# Mutating a nanobody against the insecticidal toxin complex protein TccZ

A surface that mixes exposed hydrophobic side chains with charges of both signs poses an awkward problem: a binder has to cover the greasy parts without leaving polar groups cut off from both water and a partner. The site here, on the insecticidal toxin complex protein TccZ from Enterobacterales, was such a surface, a largely nonpolar helix with acidic and basic residues nearby. All the structures below were computed models, and all the outcomes were predictions drawn from them rather than measurements.

The target, possibly one domain of the full protein: MKTKFGLFSSLALLYSSAASASGGDFIFRVDDESYRFPSDCVESLEFHDNEEAYPERINMRLTDECGSRVHDLTTKNFGKQLTIYYKQNQLMSATIASRLKSNIMLQIDKTPRVVLMQVLVDYGVNTRSAGR

The starting nanobody: QVQLVETGGGLVQPGGSLKLSCAASGSISSFNFVGWYRQAPGKQRELVATMESNGRTDSEDSVKGRFTISRDNAKNTVYLQMNSLKPEDTAVYYCNALRLPGDRGNYWGQGTQVTVSS

In silico complex, binder last:
């Protein structure tokens, strides 16, 4: 009996090539300046619905390097309007009232649900693939 | 593991209607989000419509008023009613179901072709 069959090798290639989804960029904009935060900045996203008297939110955790970039931009622009985009869609806009860093709470109760689902699906695969 | 199978695609004239179905091998109501994506040749896959576990729905601006997502929990099936179809709606349509946190499941169907042409 042959110890290996080419069919098994072909099936393995098919399964590995089907995993192509990756997270898109978050763009932080203040005035005319845009700051790009690609998927390798994002360590995790956690979705939280309306529990414990808090609004719907995403807890975003960034790498230390990307968190330092957020801290710098929010320190320099304290009191200005920050708008966060995902794939050209506005997620939220708020006045910079604190210095942000690696752990960012995005209030998304007013975010269009198609934009929200797009973020979660794009990044859900990334958080799952990190476990393999 | 949950399998999703789309049906209902086909060739239709502009202004026509189609209803897509996405049959799931398990409970669809346990997912935080279910939705329909589409991918036209040479384009990135885009989200068209979504439904949350609580029944809240939303759709992309380009199809709002024309496409309606719905579900039948007893049949574990999600639907997309597509009305007033236009040639730019031509694409492969994919069903997606997401259970959070992401390591609990992000599932895709194999897709069904919709072609709008005279």
């Amino acid at each position: 009996m042959k110890t290996k069959f080419g069919l098994f090798s072909s099936l393995a290639l098919l399964y590995s090539s089907a995993a192509s989804a990756s997270g898109g960029d978050f763009i932080f904009r203040v005035d005319d300046e845009s700051y790009r935060f690609p998927s390798d900045c994002v360590e995790s996203l956690e979705f939280h619905d309306n529990e414990e008297a808090y609004p719907e939110r995403i807890n975003m955790r960034l790498t230390d390097e990307c968190g330092s970039r957020v801290h710098d931009l929010t320190t320099k622009n304290f009191g200005k309007q920050l708008t966060i985009y995902y794939k050209q869609n506005q997620l939220m806009s708020a006045t910079i009232a604190s210095r942000l860093k690696s752990n960012i709470m995005l209030q998304i109760d007013k975010t269009p649900r198609v934009v929200l689902m797009q973020v979660l699906v794009d990044y859900g695969v990334n958080t799952r693939s990190a476990g393999r | 593991q949950v399998q999703l199978v789309e049906t209902g695609g086909g060739l239709v004239q502009p202004g026509g209607s189609l209803k897509l179905s996405c049959a799931a091998s398990g409970s669809i109501s346990s997912f935080n989000f279910v939705g329909w994506y589409r991918q036209a040749p040479g384009k990135q896959r885009e989200l068209v419509a979504t439904m949350e576990s609580n029944g809240r729905t939303d759709s992309e601006d380009s199809v709002k008023g024309r496409f309606t997502i719905s579900r039948d929990n007893a049949k574990n099936t999600v639907y997309l009613q597509m009305n007033s179809l236009k040639p730019e709606d031509t694409a492969v349509y994919y069903c997606n179901a997401l259970r959070l946190p992401g390591d609990r499941g992000n599932y895709w169907g194999q897709g069904t072709q919709v072609t709008v042409s005279s």

Numbering is sequential along each chain and follows no antibody scheme. Each candidate was made from and compared with the best design so far, called the parent sequence.

In the starting model, binder Phe33, Leu47, Thr50 and Leu98 covered the target helix from Arg113 to Val121. Binder Tyr37, Asn96 and Trp108 also gathered around target Val121, while binder Glu52, Arg56 and Asp58, all in CDR2, met target Arg113.

## Candidate 1: aspartate 58 to asparagine, leucine 100 to valine

Changing aspartate 58 to asparagine and leucine 100 to valine gave a candidate that ranked far worse than the parent sequence. Binder Asp58 had hydrogen-bonded to the backbone of target Arg113 and Val114, and Leu100 in CDR3 had rested against target Phe47. The mutant could not be placed reliably, so its contacts were unknown.

A carboxylate suits the exposed backbone NH groups at the start of a helix, and a neutral amide may have been a poor substitute. Valine also has less reach than leucine. Either mutation could have been responsible, and neither was kept.

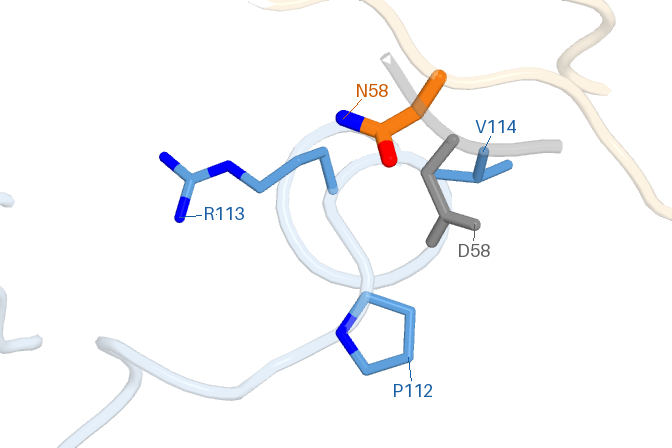
Aspartate 58 to asparagine near target Pro112, Arg113 and Val114, with the old side chain in gray, the new one in orange and target residues in blue. In every panel, a dashed line is a polar contact in that particular model; some don't hold up in repeat predictions, and the text doesn't count them.

## Candidate 2: threonine 50 to isoleucine

Threonine 50 to isoleucine underperformed badly in silico and was dropped. Thr50, in CDR2, had been nestled against target Arg113, Val114 and Met117, and with isoleucine no dependable binding mode emerged. More hydrocarbon can look attractive beside valine and methionine, but this swap also added bulk and removed a hydroxyl. The space may simply have been too tight.

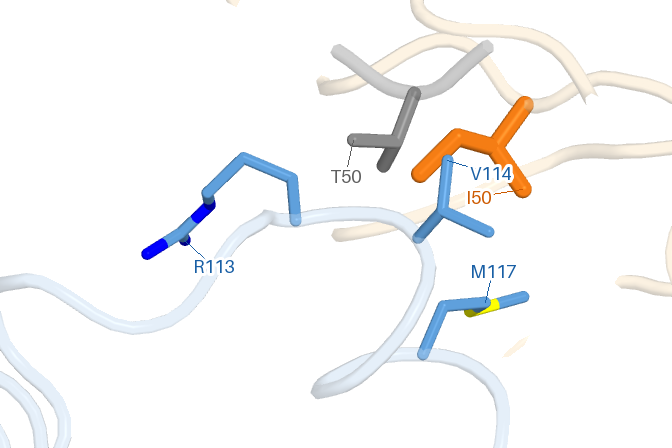
Threonine 50 to isoleucine beside target Arg113, Val114 and Met117.

## Candidate 3: leucine 98 to threonine

With leucine 98 changed to threonine, the design scored far below the parent sequence, which stayed in place. Leu98 in CDR3 had covered target Leu120 and Val121, whereas the mutant's position on the target was uncertain. A shorter, polar side chain probably could not shield this greasy stretch of helix.

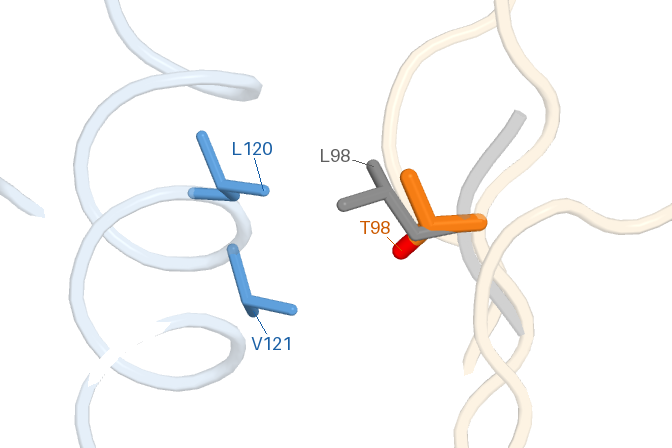
Leucine 98 to threonine with target Leu120 and Val121, the variant overlaid on the earlier design's pose.

## Candidate 4: aspartate 58 to glycine, leucine 100 to phenylalanine

The pairing of aspartate 58 to glycine with leucine 100 to phenylalanine was predicted to diminish binding sharply and was discarded. It produced no trustworthy complex. Glycine removed the side chain that had bonded to the backbone of target Arg113 and Val114, while phenylalanine put a larger, stiffer group where leucine had met target Phe47. Losing Asp58 was a plausible cause, but it was never mutated apart from Leu100, so the effects could not be separated.

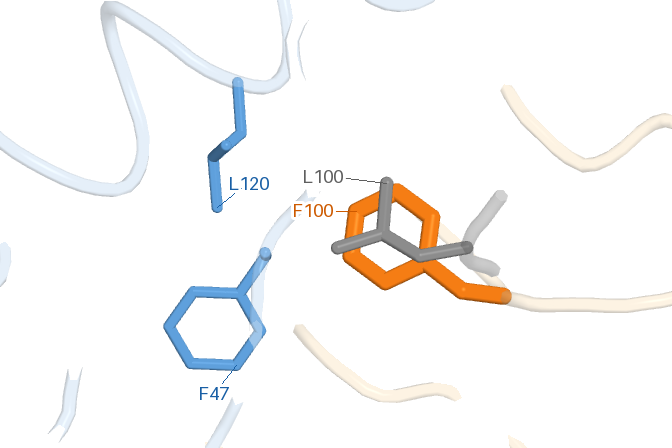
Leucine 100 to phenylalanine with target Phe47 and Leu120, the variant overlaid on the earlier design's pose.

## Candidate 5: glutamate 52 to methionine, arginine 56 to serine

A candidate carrying glutamate 52 to methionine and arginine 56 to serine ranked much worse and was set aside. Binder Glu52 had formed a salt bridge with target Arg113 while lying near the like charge of target Glu56. Binder Arg56 had leaned on target Arg113, another like-charge pairing.

The mutations removed both possible repulsions, yet the model found no convincing placement. Giving up the salt bridge and the long arginine side chain may have cost more than was gained.

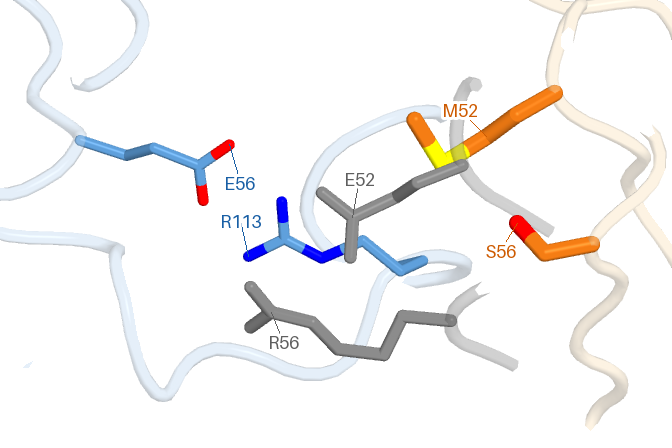
Glutamate 52 to methionine and arginine 56 to serine, with target Glu56 and Arg113.

## Candidate 6: proline 101 to tyrosine, arginine 104 to proline

Together, proline 101 to tyrosine and arginine 104 to proline outperformed the parent sequence in silico. Neither original CDR3 residue had made lasting contact with the target. Now Tyr101 hydrogen-bonded to the backbone of target Asp49, Pro104 grazed target Val125, and binder Asn96 gained contact with target Met117.

Tyrosine's reach probably helped it find a polar partner at the rim of the site, and relocating a proline may have favored a useful loop shape. Neither mutation was tested alone, and both were carried forward in the new parent sequence.

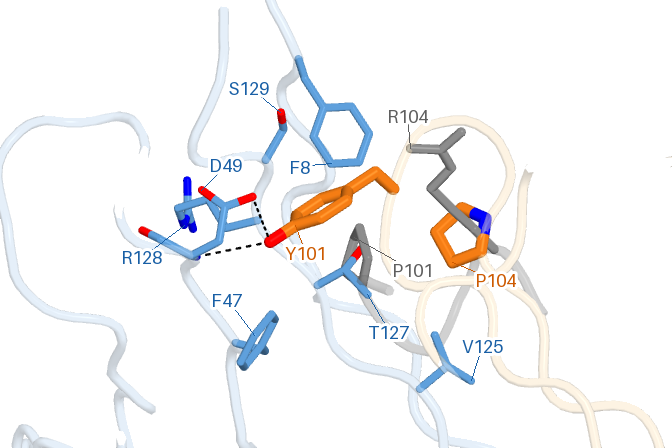
Proline 101 to tyrosine and arginine 104 to proline near target Phe47, Asp49, Val125 and Thr127, with the old binder overlaid on the new pose.

## Candidate 7: glycine 35 to aspartate, leucine 98 to phenylalanine

Glycine 35 to aspartate plus leucine 98 to phenylalanine scored below the updated parent sequence and was not retained. Binder Gly35 had lightly touched target Met117, and Leu98 had sat on target Leu120 and Val121. The mutant was modelled in a different orientation, with Asp35 salt-bridged to target Arg36 and Phe98 against target Ile27, Lys87 and Gln88.

A charge beside methionine, a bulkier ring against the helix, or both may have disfavored the original arrangement. The new salt bridge did not signal a better design.

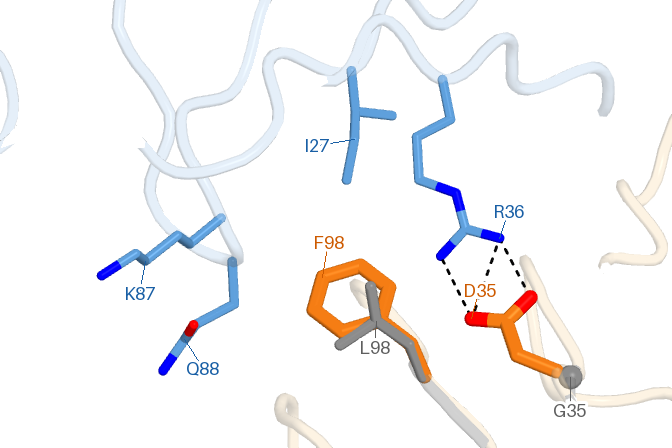
Leucine 98 to phenylalanine and glycine 35 to aspartate with target Ile27, Arg36, Lys87 and Gln88, the old binder overlaid on the new pose.

## Candidate 8: glutamate 52 to glutamine

Glutamate 52 to glutamine was predicted to boost binding. Where Glu52 had paired with target Arg113 at the price of approaching target Glu56, Gln52 hydrogen-bonded to both. An amide of nearly the same size can both donate and accept hydrogen bonds, which likely suited a position between opposite charges.

Elsewhere, binder Phe33 reached target Phe47, binder Arg56 bonded to the backbone of target Asp109, and binder Asp58 met target Pro112. Binder Tyr37 and Asn96 lost touch with target Val121. Gln52 joined the parent sequence.

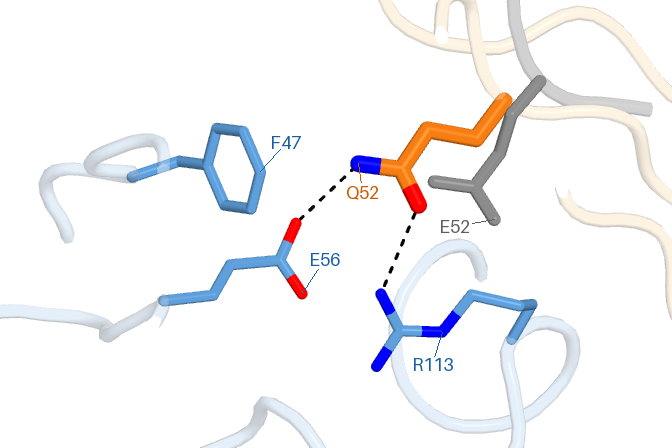
Glutamate 52 to glutamine with target Phe47, Glu56 and Arg113.

## Candidate 9: threonine 50 to tyrosine, threonine 57 to asparagine

Mutating threonine 50 to tyrosine and threonine 57 to asparagine left the design ranking far worse, and both changes were abandoned. Thr50 had fitted against target Arg113, Val114 and Met117, while Thr57 only brushed Arg113. No reliable complex was obtained for the mutant. Crowding by the large ring would agree with the isoleucine result, although Asn57 may also have contributed.

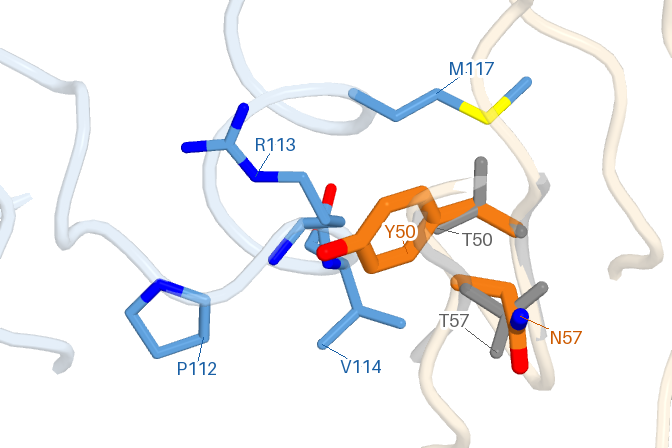
Threonine 50 to tyrosine and threonine 57 to asparagine with target Pro112, Arg113, Val114 and Met117, the variant overlaid on the earlier design's pose.

## Candidate 10: leucine 100 to glycine, tyrosine 107 to glutamine

The combination of leucine 100 to glycine and tyrosine 107 to glutamine underperformed in silico and was left behind. Leu100 had lain against target Phe47, but Gly100 merely skimmed target Asn126. Binder position 107 had no consistent partner before or after.

The nanobody shifted: its Phe33 gained target Arg113, its Thr50 and Asn96 lost target Met117, and its Leu98 lost target Val121. Glycine may have removed a hydrophobic support and loosened CDR3, though an indirect effect of Gln107 remained possible.

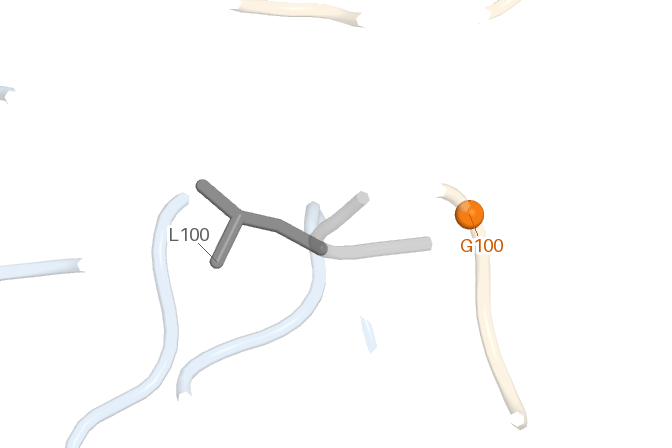
Leucine 100 to glycine, with the old binder overlaid on the new pose and no target residue near enough to draw.

## Candidate 11: threonine 57 to lysine, leucine 98 to valine

Threonine 57 to lysine with leucine 98 to valine scored far below the parent sequence, so neither was adopted. Lys57 lacked even threonine's faint contact with target Arg113. Val98 only just reached target Met117 and Val121, where leucine had covered Leu120 and Val121. Contacts also disappeared between binder Leu47, Asn96 and Pro104 and target Gln118, Met117 and Val125, respectively.

Valine was probably too short despite being hydrophobic, and lysine added positive charge near an arginine. Their shares of the loss were unresolved.

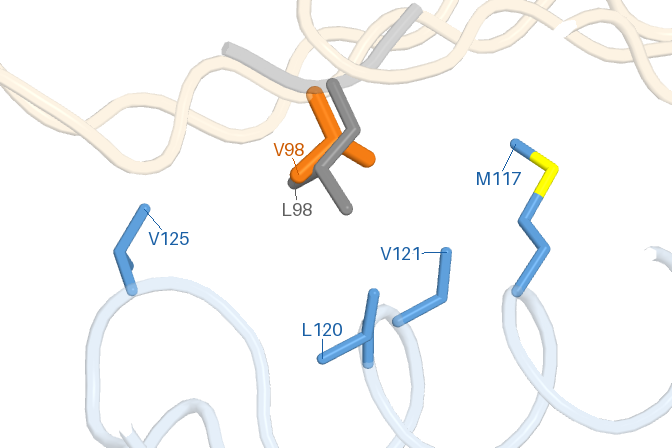
Leucine 98 to valine with target Met117, Leu120, Val121 and Val125.

## Candidate 12: phenylalanine 33 to proline, asparagine 54 to aspartate

Phenylalanine 33 to proline and asparagine 54 to aspartate were together predicted to diminish binding greatly, and were rejected. Phe33 in CDR1 had spanned target Phe47, Leu116, Met117 and Leu120, while binder Asn54 had made glancing contact with target Glu56. The mutant could not be positioned with confidence. Proline would remove a broad hydrophobic surface and constrain the backbone, and aspartate would bring one acid close to another. Either could have hurt.

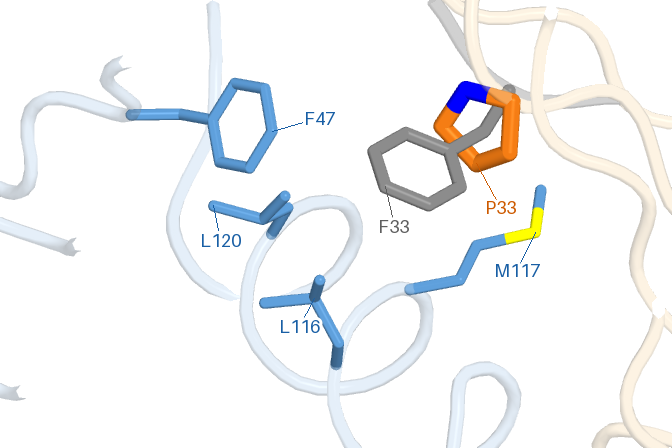
Phenylalanine 33 to proline with target Phe47, Leu116, Met117 and Leu120, the variant overlaid on the earlier design's pose.

## Candidate 13: proline 104 to glutamine

Proline 104 to glutamine ranked about level with the parent sequence, which kept its proline. Pro104 had by now settled against target Val125. Gln104 instead contacted target Asn126 and Thr127 and hydrogen-bonded to the Thr127 backbone, while binder Asp58 lost target Pro112. A hydrogen bond at the rim competes with water, which may explain why the exchange brought no clear gain.

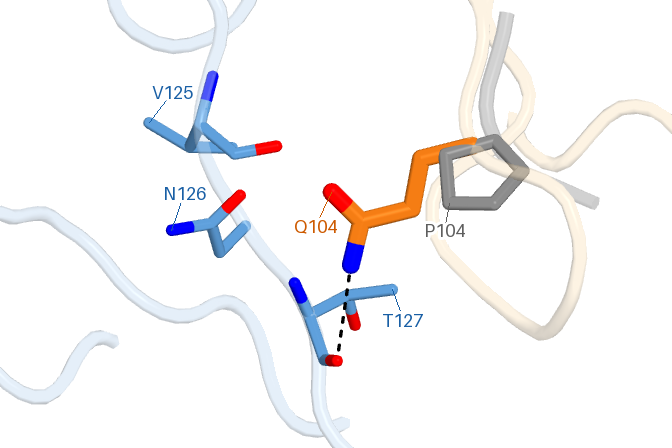
Proline 104 to glutamine with target Val125, Asn126 and Thr127.

## Candidate 14: glutamine 52 to isoleucine

The single mutation glutamine 52 to isoleucine underperformed by a wide margin in silico, and glutamine stayed. Gln52 had hydrogen-bonded to target Glu56 and Arg113, but the mutant gave no credible complex. A branched hydrocarbon could bond to neither residue. Since isoleucine is also neutral, glutamine's advantage over glutamate probably depended on its polarity and shape as well as on removing the charge.

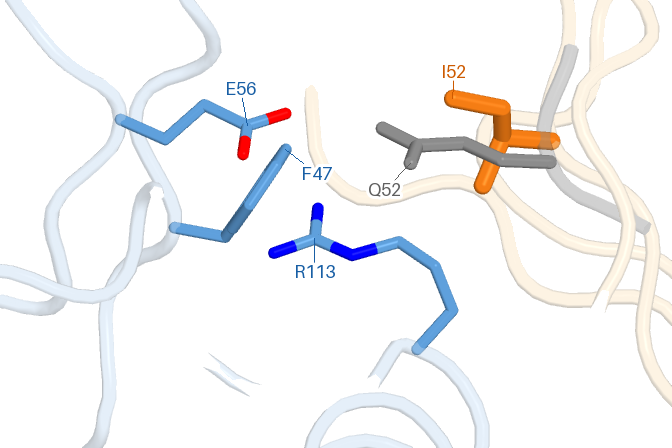
Glutamine 52 to isoleucine with target Phe47, Glu56 and Arg113.

## Candidate 15: serine 59 to leucine

Changing serine 59 to leucine made the design rank far worse, and it was not carried forward. Ser59 had only marginal contact with target Val114, and Leu59 had no persistent contact. The nanobody nevertheless shifted. Its Phe33 lost target Phe47, Leu116 and Leu120 and picked up Arg113, while its Tyr37 and Asn96 regained target Val121. Displacing Phe33 may have been costly, but the contacts at position 59 did not explain the movement.

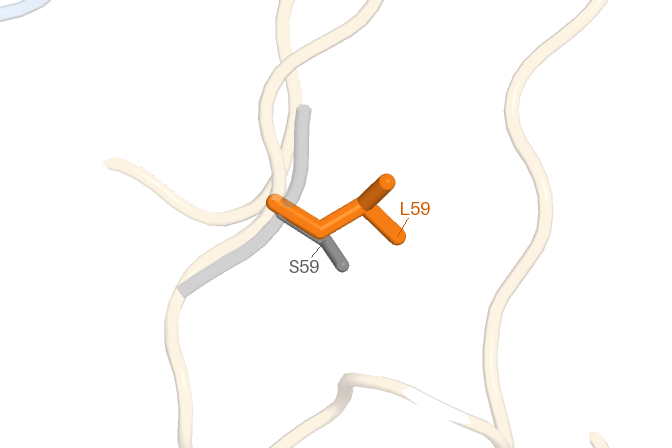
Serine 59 to leucine, with the old binder overlaid on the new pose and no target residue close enough to show.

## The resulting design

The best design was candidate 8, combining proline 101 to tyrosine, arginine 104 to proline and glutamate 52 to glutamine. It ranked far better than the start, with moderate confidence in its predicted interface.

Its sequence: QVQLVETGGGLVQPGGSLKLSCAASGSISSFNFVGWYRQAPGKQRELVATMQSNGRTDSEDSVKGRFTISRDNAKNTVYLQMNSLKPEDTAVYYCNALRLYGDPGNYWGQGTQVTVSS

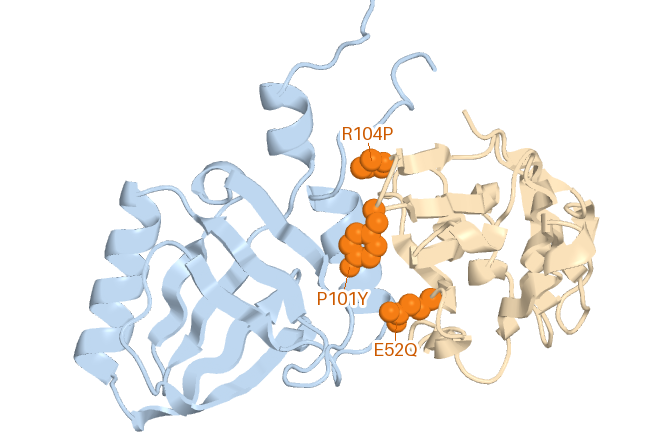
The whole final complex, with the target in pale blue, the binder in pale orange and side chains differing from the start as orange spheres.

## What the predictions favored for this target

The predictions favored a closely fitted hydrophobic center. Binder Phe33, Leu47, Leu98 and Trp108 covered the nonpolar face of the target helix, and Leu100 joined Phe33 against target Phe47. Size appeared to matter: every candidate that replaced binder Leu98 or enlarged Thr50 scored lower, although some carried a second mutation.

Near the start of the helix, the preferred side chains were polar. Binder Asp58 met the backbone of target Arg113 and Val114, and a neutral amide at binder position 52 bridged target Glu56 and Arg113. Binder Arg56 also formed a salt bridge with target Glu56 in the final model. At the rim, binder Tyr101 reached the backbone of target Phe47 and Asp49, while position 104 accepted proline or glutamine about equally.

The models argued against bulk at binder position 50, a hydrophobic residue at 52, a short side chain at 98 and leucine at 59. On the weaker evidence of paired mutations, they also favored keeping Phe33, Asp58 and Leu100, and avoiding new charges beside the hydrophobic center or near like charges on the target.